The target is a transcriptional regulator of the HxlR family from Pseudomonadota.

Target sequence: MNRMIHQMELEPEDNELCKKAFVMAIRDALNVVSGKWKLAIICTLLSGPKGFADIERLLATISPRMLARELRELEVNGAITRPDPAQHGQARQGVAQAGRGGRYQLTPSGKALEKVVFMLADWGKEHRALSASTQATDHGA

Starting binder sequence: SSSSSELYEELKEIIIELIGNLLEFMGMSEEEVKKIVEELKNMSLEEVMEVFAETVKELIEYIKEKQ

Predicted complex (target, then binder):
Amino acid sequence: MNRMIHQMELEPEDNELCKKAFVMAIRDALNVVSGKWKLAIICTLLSGPKGFADIERLLATISPRMLARELRELEVNGAITRPDPAQHGQARQGVAQAGRGGRYQLTPSGKALEKVVFMLADWGKEHRALSASTQATDHGA
Amino acid sequence: SSSSSELYEELKEIIIELIGNLLEFMGMSEEEVKKIVEELKNMSLEEVMEVFAETVKELIEYIKEKQ
Repeated sequence: MNRMIHQMELEPEDNELCKKAFVMAIRDALNVVSGKWKLAIICTLLSGPKGFADIERLLATISPRMLARELRELEVNGAITRPDPAQHGQARQGVAQAGRGGRYQLTPSGKALEKVVFMLADWGKEHRALSASTQATDHGA
Repeated sequence: SSSSSELYEELKEIIIELIGNLLEFMGMSEEEVKKIVEELKNMSLEEVMEVFAETVKELIEYIKEKQ
């Protein structure tokens, strides 16, 4: 109910400001995965958890040093995590005890990025259709 | 001038860079990527976002073929 009243009180300028805030949030989210490999790494994990060697093989051209750096940054950003089958090898027990269980997987935040990409495409299609219906006027700038 | 126009252009530039990086990763030559990036700069934000989704779909298929 209050959402309807709030929406109805918005002037065209205020509605454009809401769109601006949305676009800024999308820009910031895409900047989290900016660079050559981050989005590709996320895509390798869409089919399930993978170890370092498997990701390296799938990406082919990335050096091991660069892959390790990208994975750490994605972990820091909260897009991926590295739990073992029961839990992440108990950090206080040491990673070596985890052995082969240190597979990377997407967090809910990282998995949601796939949906964001396809939602942007759907939004773009709707916007393009609207623009085509009103494109009788040239845009001055 | 409108700050919304600047923001939309900024978002478009970010997406274009991401598209180019993904295409280069999938093996497209640097010269072909440059041509595509220049074409994308002349498109609307909505069109660029659609190309972005298709590029991500292509990347997912590219990765599946390597598994």

All structures and outcomes described here are computed predictions, and none was measured in an experiment.

## Variant 1: positions 18 and 59

Mutating the binder's Leu18 to Gln and Leu59 to Phe put the variant far ahead in the prediction. Leu18 had rested against target Leu30, whereas Gln18 hydrogen-bonded to the target backbone at Val33 and Gly35 and touched Leu39. An amide can satisfy exposed backbone groups, as leucine cannot. Phe59 kept its position's contacts with target Ala40 and Cys43. The pair entered the working design, with their separate contributions unknown.

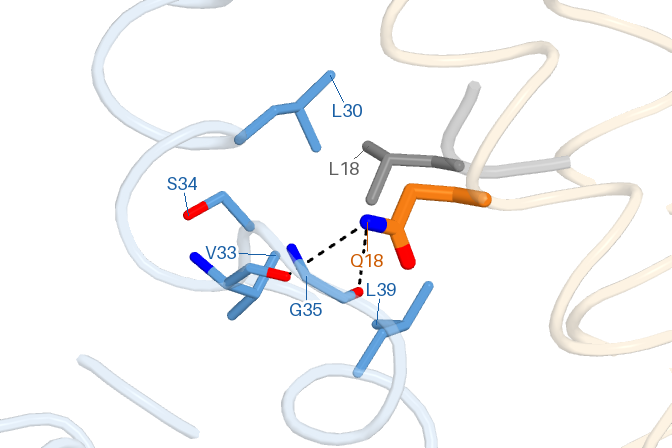
Leu18 to Gln beside target Leu30, Val33, Gly35 and Leu39, with the old side chain gray, the new one orange and target residues blue. Here and below, any dashes link polar atoms that lie close in one sampled model; the discussion ignores those that don't recur across predictions.

## Variant 2: positions 7 and 60

With Leu7 to Glu and Ile60 to Lys, the variant came out behind the working design. Leu7 had covered target Lys20, Val23, Met24 and Arg27, but Glu7 reached only Met24. Lys60 formed a salt bridge with target Glu114 and lost Cys43. The new charge pairing may not have repaid the lost nonpolar packing.

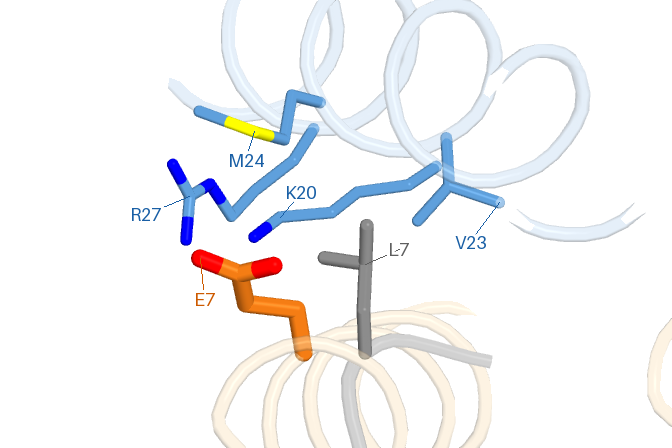
Leu7 to Glu near target Lys20, Val23, Met24 and Arg27.

## Variant 3: positions 7 and 59

Leu7 to Gly with Phe59 to Leu fell far behind. Glycine made no lasting target contact and, being flexible, may have weakened the first helix. Leu59 still met target Ala40 and Cys43, while binder Lys57 came close to the like-charged target Lys125.

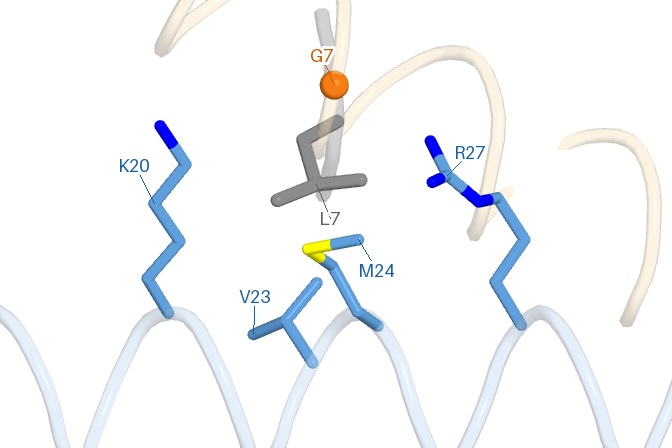
Leu7 to Gly near target Lys20, Val23, Met24 and Arg27.

## Variant 4: positions 10 and 11

The prediction put Glu10 to Trp with Leu11 to Met far behind. Trp10 lay against target Arg27 and Asn31 but could not keep glutamate's salt bridge to Arg27. Met11 held target Val23 and Ile26, yet it and binder Ile14 both lost Arg27. These combined losses around one arginine may have been the cause.

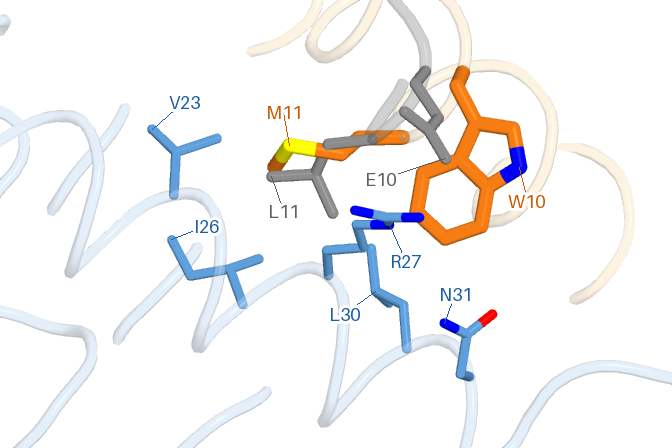
Glu10 to Trp and Leu11 to Met beside target Val23, Ile26, Arg27 and Asn31.

## Variant 5: positions 7, 8 and 25

Leu7 to Glu, Tyr8 to Met and Phe25 to Ile together came out ahead. This time Glu7 formed a salt bridge with target Lys20, in place of leucine's broad packing. Met8 only grazed target Val23, where tyrosine had packed, and Ile25 kept target Lys36 and Trp37 but lost Ala40. All three joined the working design. Glu7 had also appeared in variant 2, so its effect seemed to depend on the accompanying mutations.

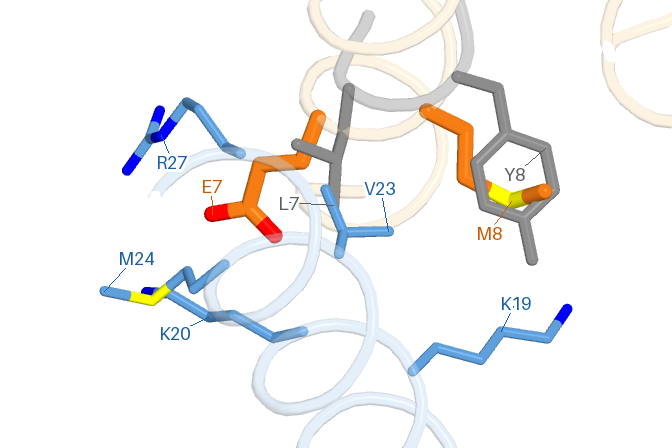
Leu7 to Glu and Tyr8 to Met near target Lys20, Val23, Met24 and Arg27.

## Variant 6: positions 22 and 63

Leu22 to Phe and Ile63 to Phe left the variant far behind the updated working design. Both rings extended their reach, Phe22 adding target Cys43 to Leu39 and Ala40, and Phe63 adding target Leu59 to Thr44 and Leu58. However, binder Gln18 lost its hydrogen bond to target Val33, and binder Ile14 left Arg27. The added bulk may have shifted the binder's fit.

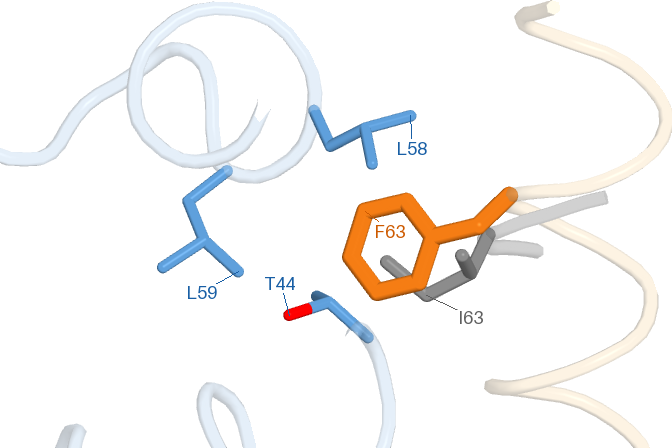
Ile63 to Phe beside target Thr44, Leu58 and Leu59.

## Variant 7: positions 7 and 52

Glu7 to Asp with Phe52 to Tyr came out about level, and the working design stayed unchanged. The shorter acid still paired with target Lys20. Tyr52 kept a ring against target Leu30 and Leu39 while exchanging Leu120 for Val117, so both positions largely retained their chemistry.

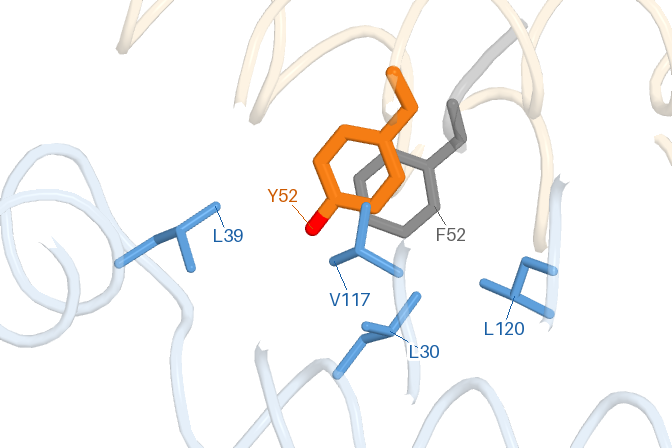
Phe52 to Tyr among target Leu30, Leu39, Val117 and Leu120.

## Variant 8: positions 11 and 66

Leu11 to Ile and Lys66 to Arg made no real difference to the prediction and were not kept. Ile11 held target Ile26 but lost Val23 and Arg27. Where Lys66 had leaned on target Leu58, Arg66 hydrogen-bonded to the backbone of Arg57 and Leu58, possibly offsetting that loss.

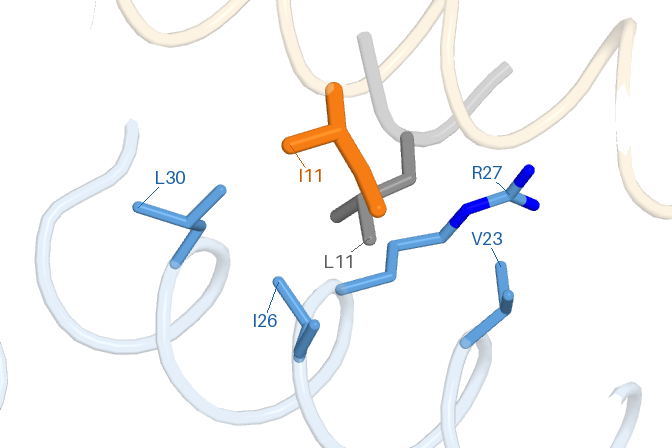
Leu11 to Ile near target Val23, Ile26 and Arg27.

## Variant 9: positions 49 and 54

The variant with Met49 to Phe and Glu54 to Asp ran level with the working design. Methionine had only brushed target Leu120, while Phe49 packed against both Leu120 and Trp123, to no evident benefit. Neither acid at position 54 engaged the target steadily.

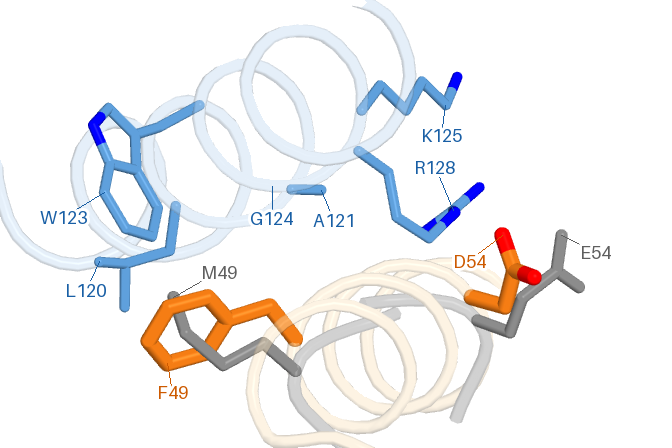
Met49 to Phe and Glu54 to Asp near target Leu120, Trp123 and Lys125.

## Variant 10: positions 52, 53 and 54

Phe52 to Val, Ala53 to Tyr and Glu54 to Leu came out far behind. Phe52 had spanned target Leu30, Leu39 and Leu120, but valine scarcely reached Leu120. Tyr53 met the same target residues as alanine, Leu120 and Ala121, and Leu54 stayed off the interface. Emptying the hydrophobic site at position 52 was a plausible cause, though it was not isolated.

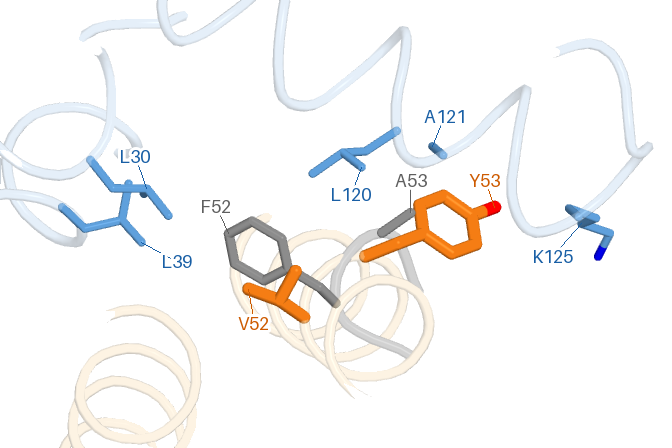
Phe52 to Val and Ala53 to Tyr near target Leu30, Leu39, Leu120 and Ala121.

## Variant 11: positions 11 and 14

Leu11 to Ile with Ile14 to Val came out neither ahead nor behind. Ile11 kept target Val23 and Arg27 but not Ile26, and the smaller Val14 kept Leu30 but not Arg27. Binder Glu10 also lost its salt bridge to Arg27, suggesting that this loss alone did not explain variant 4.

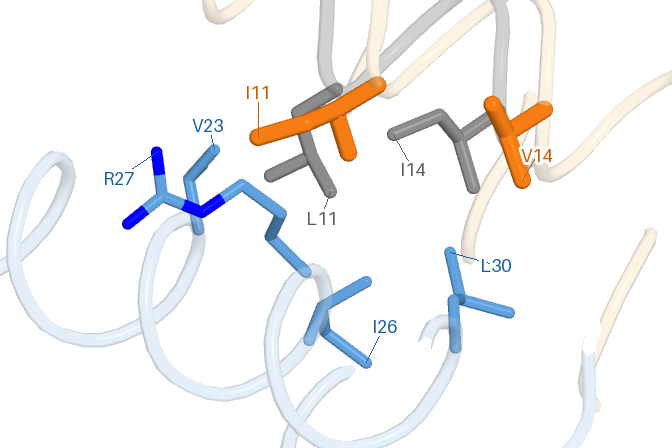
Leu11 to Ile and Ile14 to Val beside target Val23, Ile26, Arg27 and Leu30.

## Variant 12: positions 7, 14 and 59

Glu7 to Ala, Ile14 to Pro and Phe59 to Leu left the prediction about even. Ala7 gave up the salt bridge to target Lys20, and Pro14 lost Arg27 and hardly touched Leu30. Leu59 matched phenylalanine's contacts with target Ala40 and Cys43. The contacts did not explain this tolerance, which was surprising because proline usually disrupts helices.

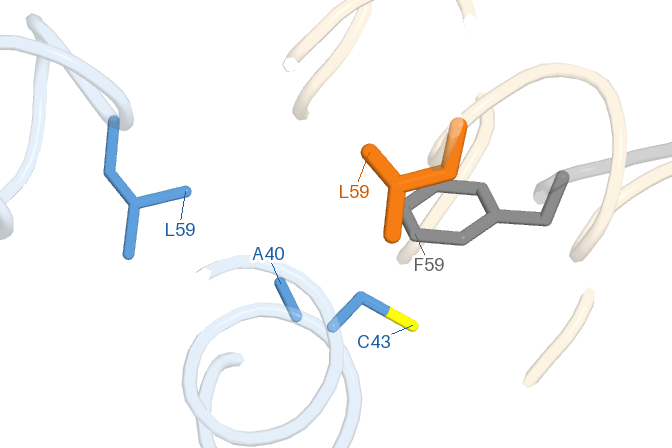
Phe59 to Leu beside target Ala40 and Cys43.

## Variant 13: positions 21, 25 and 56

Asn21 to Trp, Ile25 to Met and Val56 to Leu also finished level. Trp21 packed against target Gly35 and Lys36 but lost asparagine's hydrogen bond to the Gly35 backbone. Met25 additionally reached target Ala40, and Leu56 added Leu39 and Cys43. The extra packing may only have balanced the lost bond.

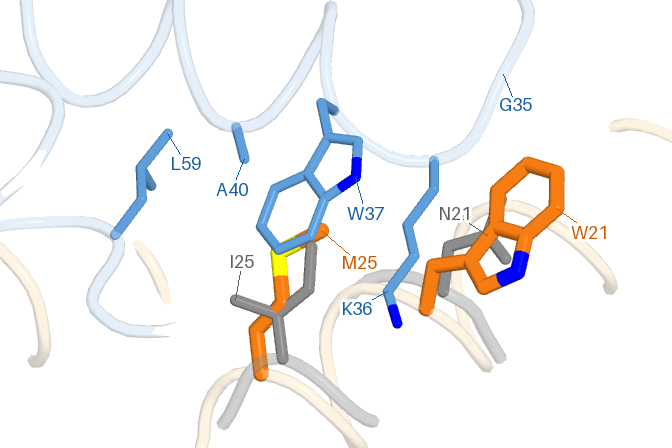
Asn21 to Trp and Ile25 to Met near target Gly35, Lys36, Trp37 and Ala40.

## Variant 14: positions 2 and 53

The prediction hardly moved for Ser2 to Asp with Ala53 to Gly. Position 2 had no stable target contact in either form. Gly53 lost alanine's packing on target Leu120 and only skimmed Ala121, suggesting that the methyl group contributed little.

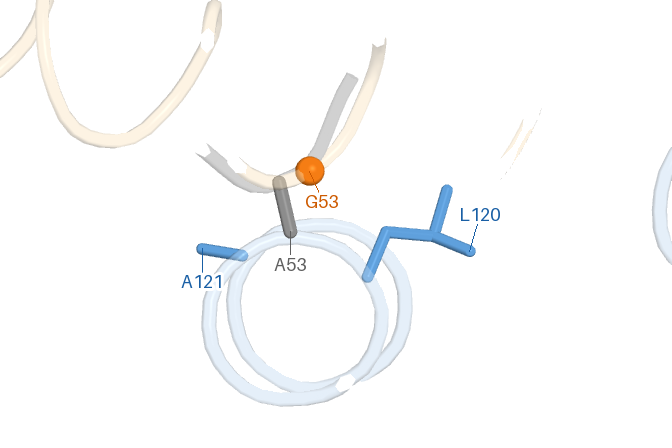
Ala53 to Gly beside target Leu120 and Ala121.

## Variant 15: positions 14, 63 and 66

Ile14 to Leu, Ile63 to Tyr and Lys66 to Arg came out behind. Leu14 kept target Arg27 but lost Leu30. Tyr63 hydrogen-bonded to the target's Leu58 backbone but left Thr44, while Arg66 and binder Gln67 largely withdrew from Leu58. As in variant 6, a ring at position 63 may have fitted poorly.

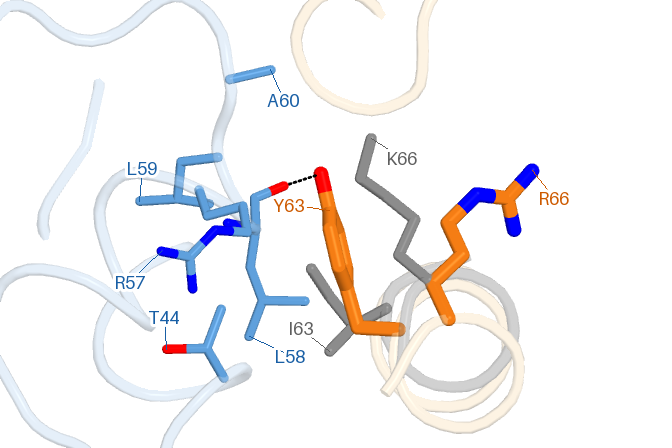
Ile63 to Tyr and Lys66 to Arg near target Thr44, Arg57 and Leu58.

## Variant 16: positions 15 and 18

Ile15 to Leu with Gln18 to Leu ended about level. Position 15 stayed on target Leu30, and Leu18 packed there too, giving up the hydrogen bonds to target Val33 and Gly35. Together with variant 12, this suggested that neither mutation from variant 1 was indispensable by this stage.

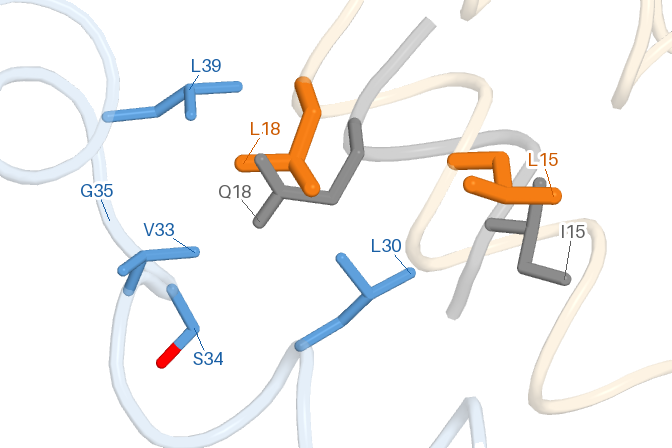
Ile15 to Leu and Gln18 to Leu near target Leu30, Val33 and Gly35.

## Variant 17: positions 4 and 49

Ser4 to Leu and Met49 to Ala came out ahead, and both were kept. Serine had barely reached target Glu16, whereas Leu4 packed against Glu16, Lys19 and Lys20, whose side chains offer nonpolar stems despite their charged tips. Ala49 sat against target Leu120 more fully than methionine had, and binder Glu7 gained a salt bridge to target Arg27. Better seating of either helix could have contributed.

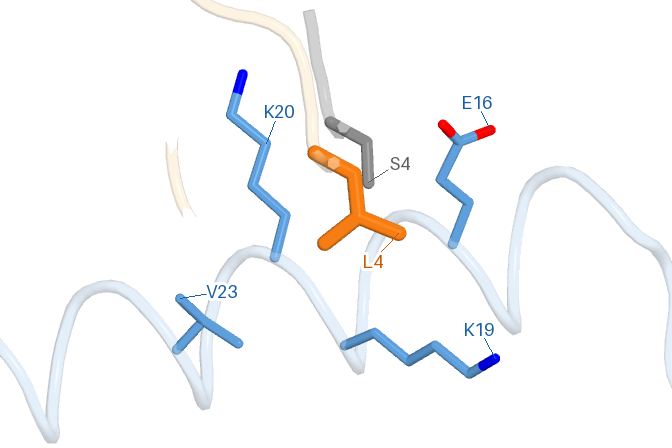
Ser4 to Leu beside target Glu16, Lys19 and Lys20.

## What the predictions favor

Variant 17 was the best design, far ahead of the start in the prediction and with a confidently modelled interface. It carried Leu4, Glu7, Met8, Gln18, Ile25, Ala49 and Phe59.

Final sequence: SSSLSEEMEELKEIIIEQIGNLLEIMGMSEEEVKKIVEELKNMSLEEVAEVFAETVKEFIEYIKEKQ

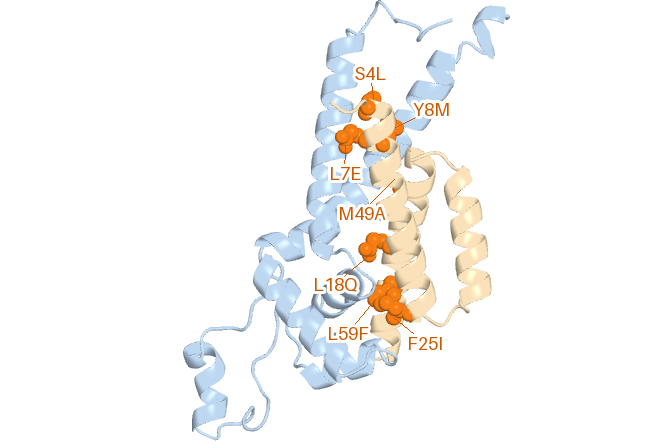
The final complex, with the target pale blue, the binder pale orange and side chains that differ from the start shown as orange spheres.

The predictions favored hydrophobic packing from two binder helices, bordered by polar contacts. On the first helix, Leu4 covered target Glu16, Lys19 and Lys20, and aliphatic residues at 11, 14 and 15 covered the strip from Val23 to Leu30. Acids at 7 and 10 complemented target Arg27. Amides at 18 and 21 suited the target backbone around Gly35, although both proved replaceable.

On the third helix, the predictions favored an aromatic residue at 52 against target Leu30 and Leu39, Phe or Leu at 59 against Ala40 and Cys43, and isoleucine at 60 and 63 along Cys43, Thr44, Leu46 and Leu58. Alanine sufficed at 49.

Changes to avoid, each seen only alongside other mutations, were glycine at 7, Trp10 with Met11, rings at 22 or 63, valine at 52 with tyrosine at 53, and lysine at 60. Larger side chains often reached more of the target without improving the prediction.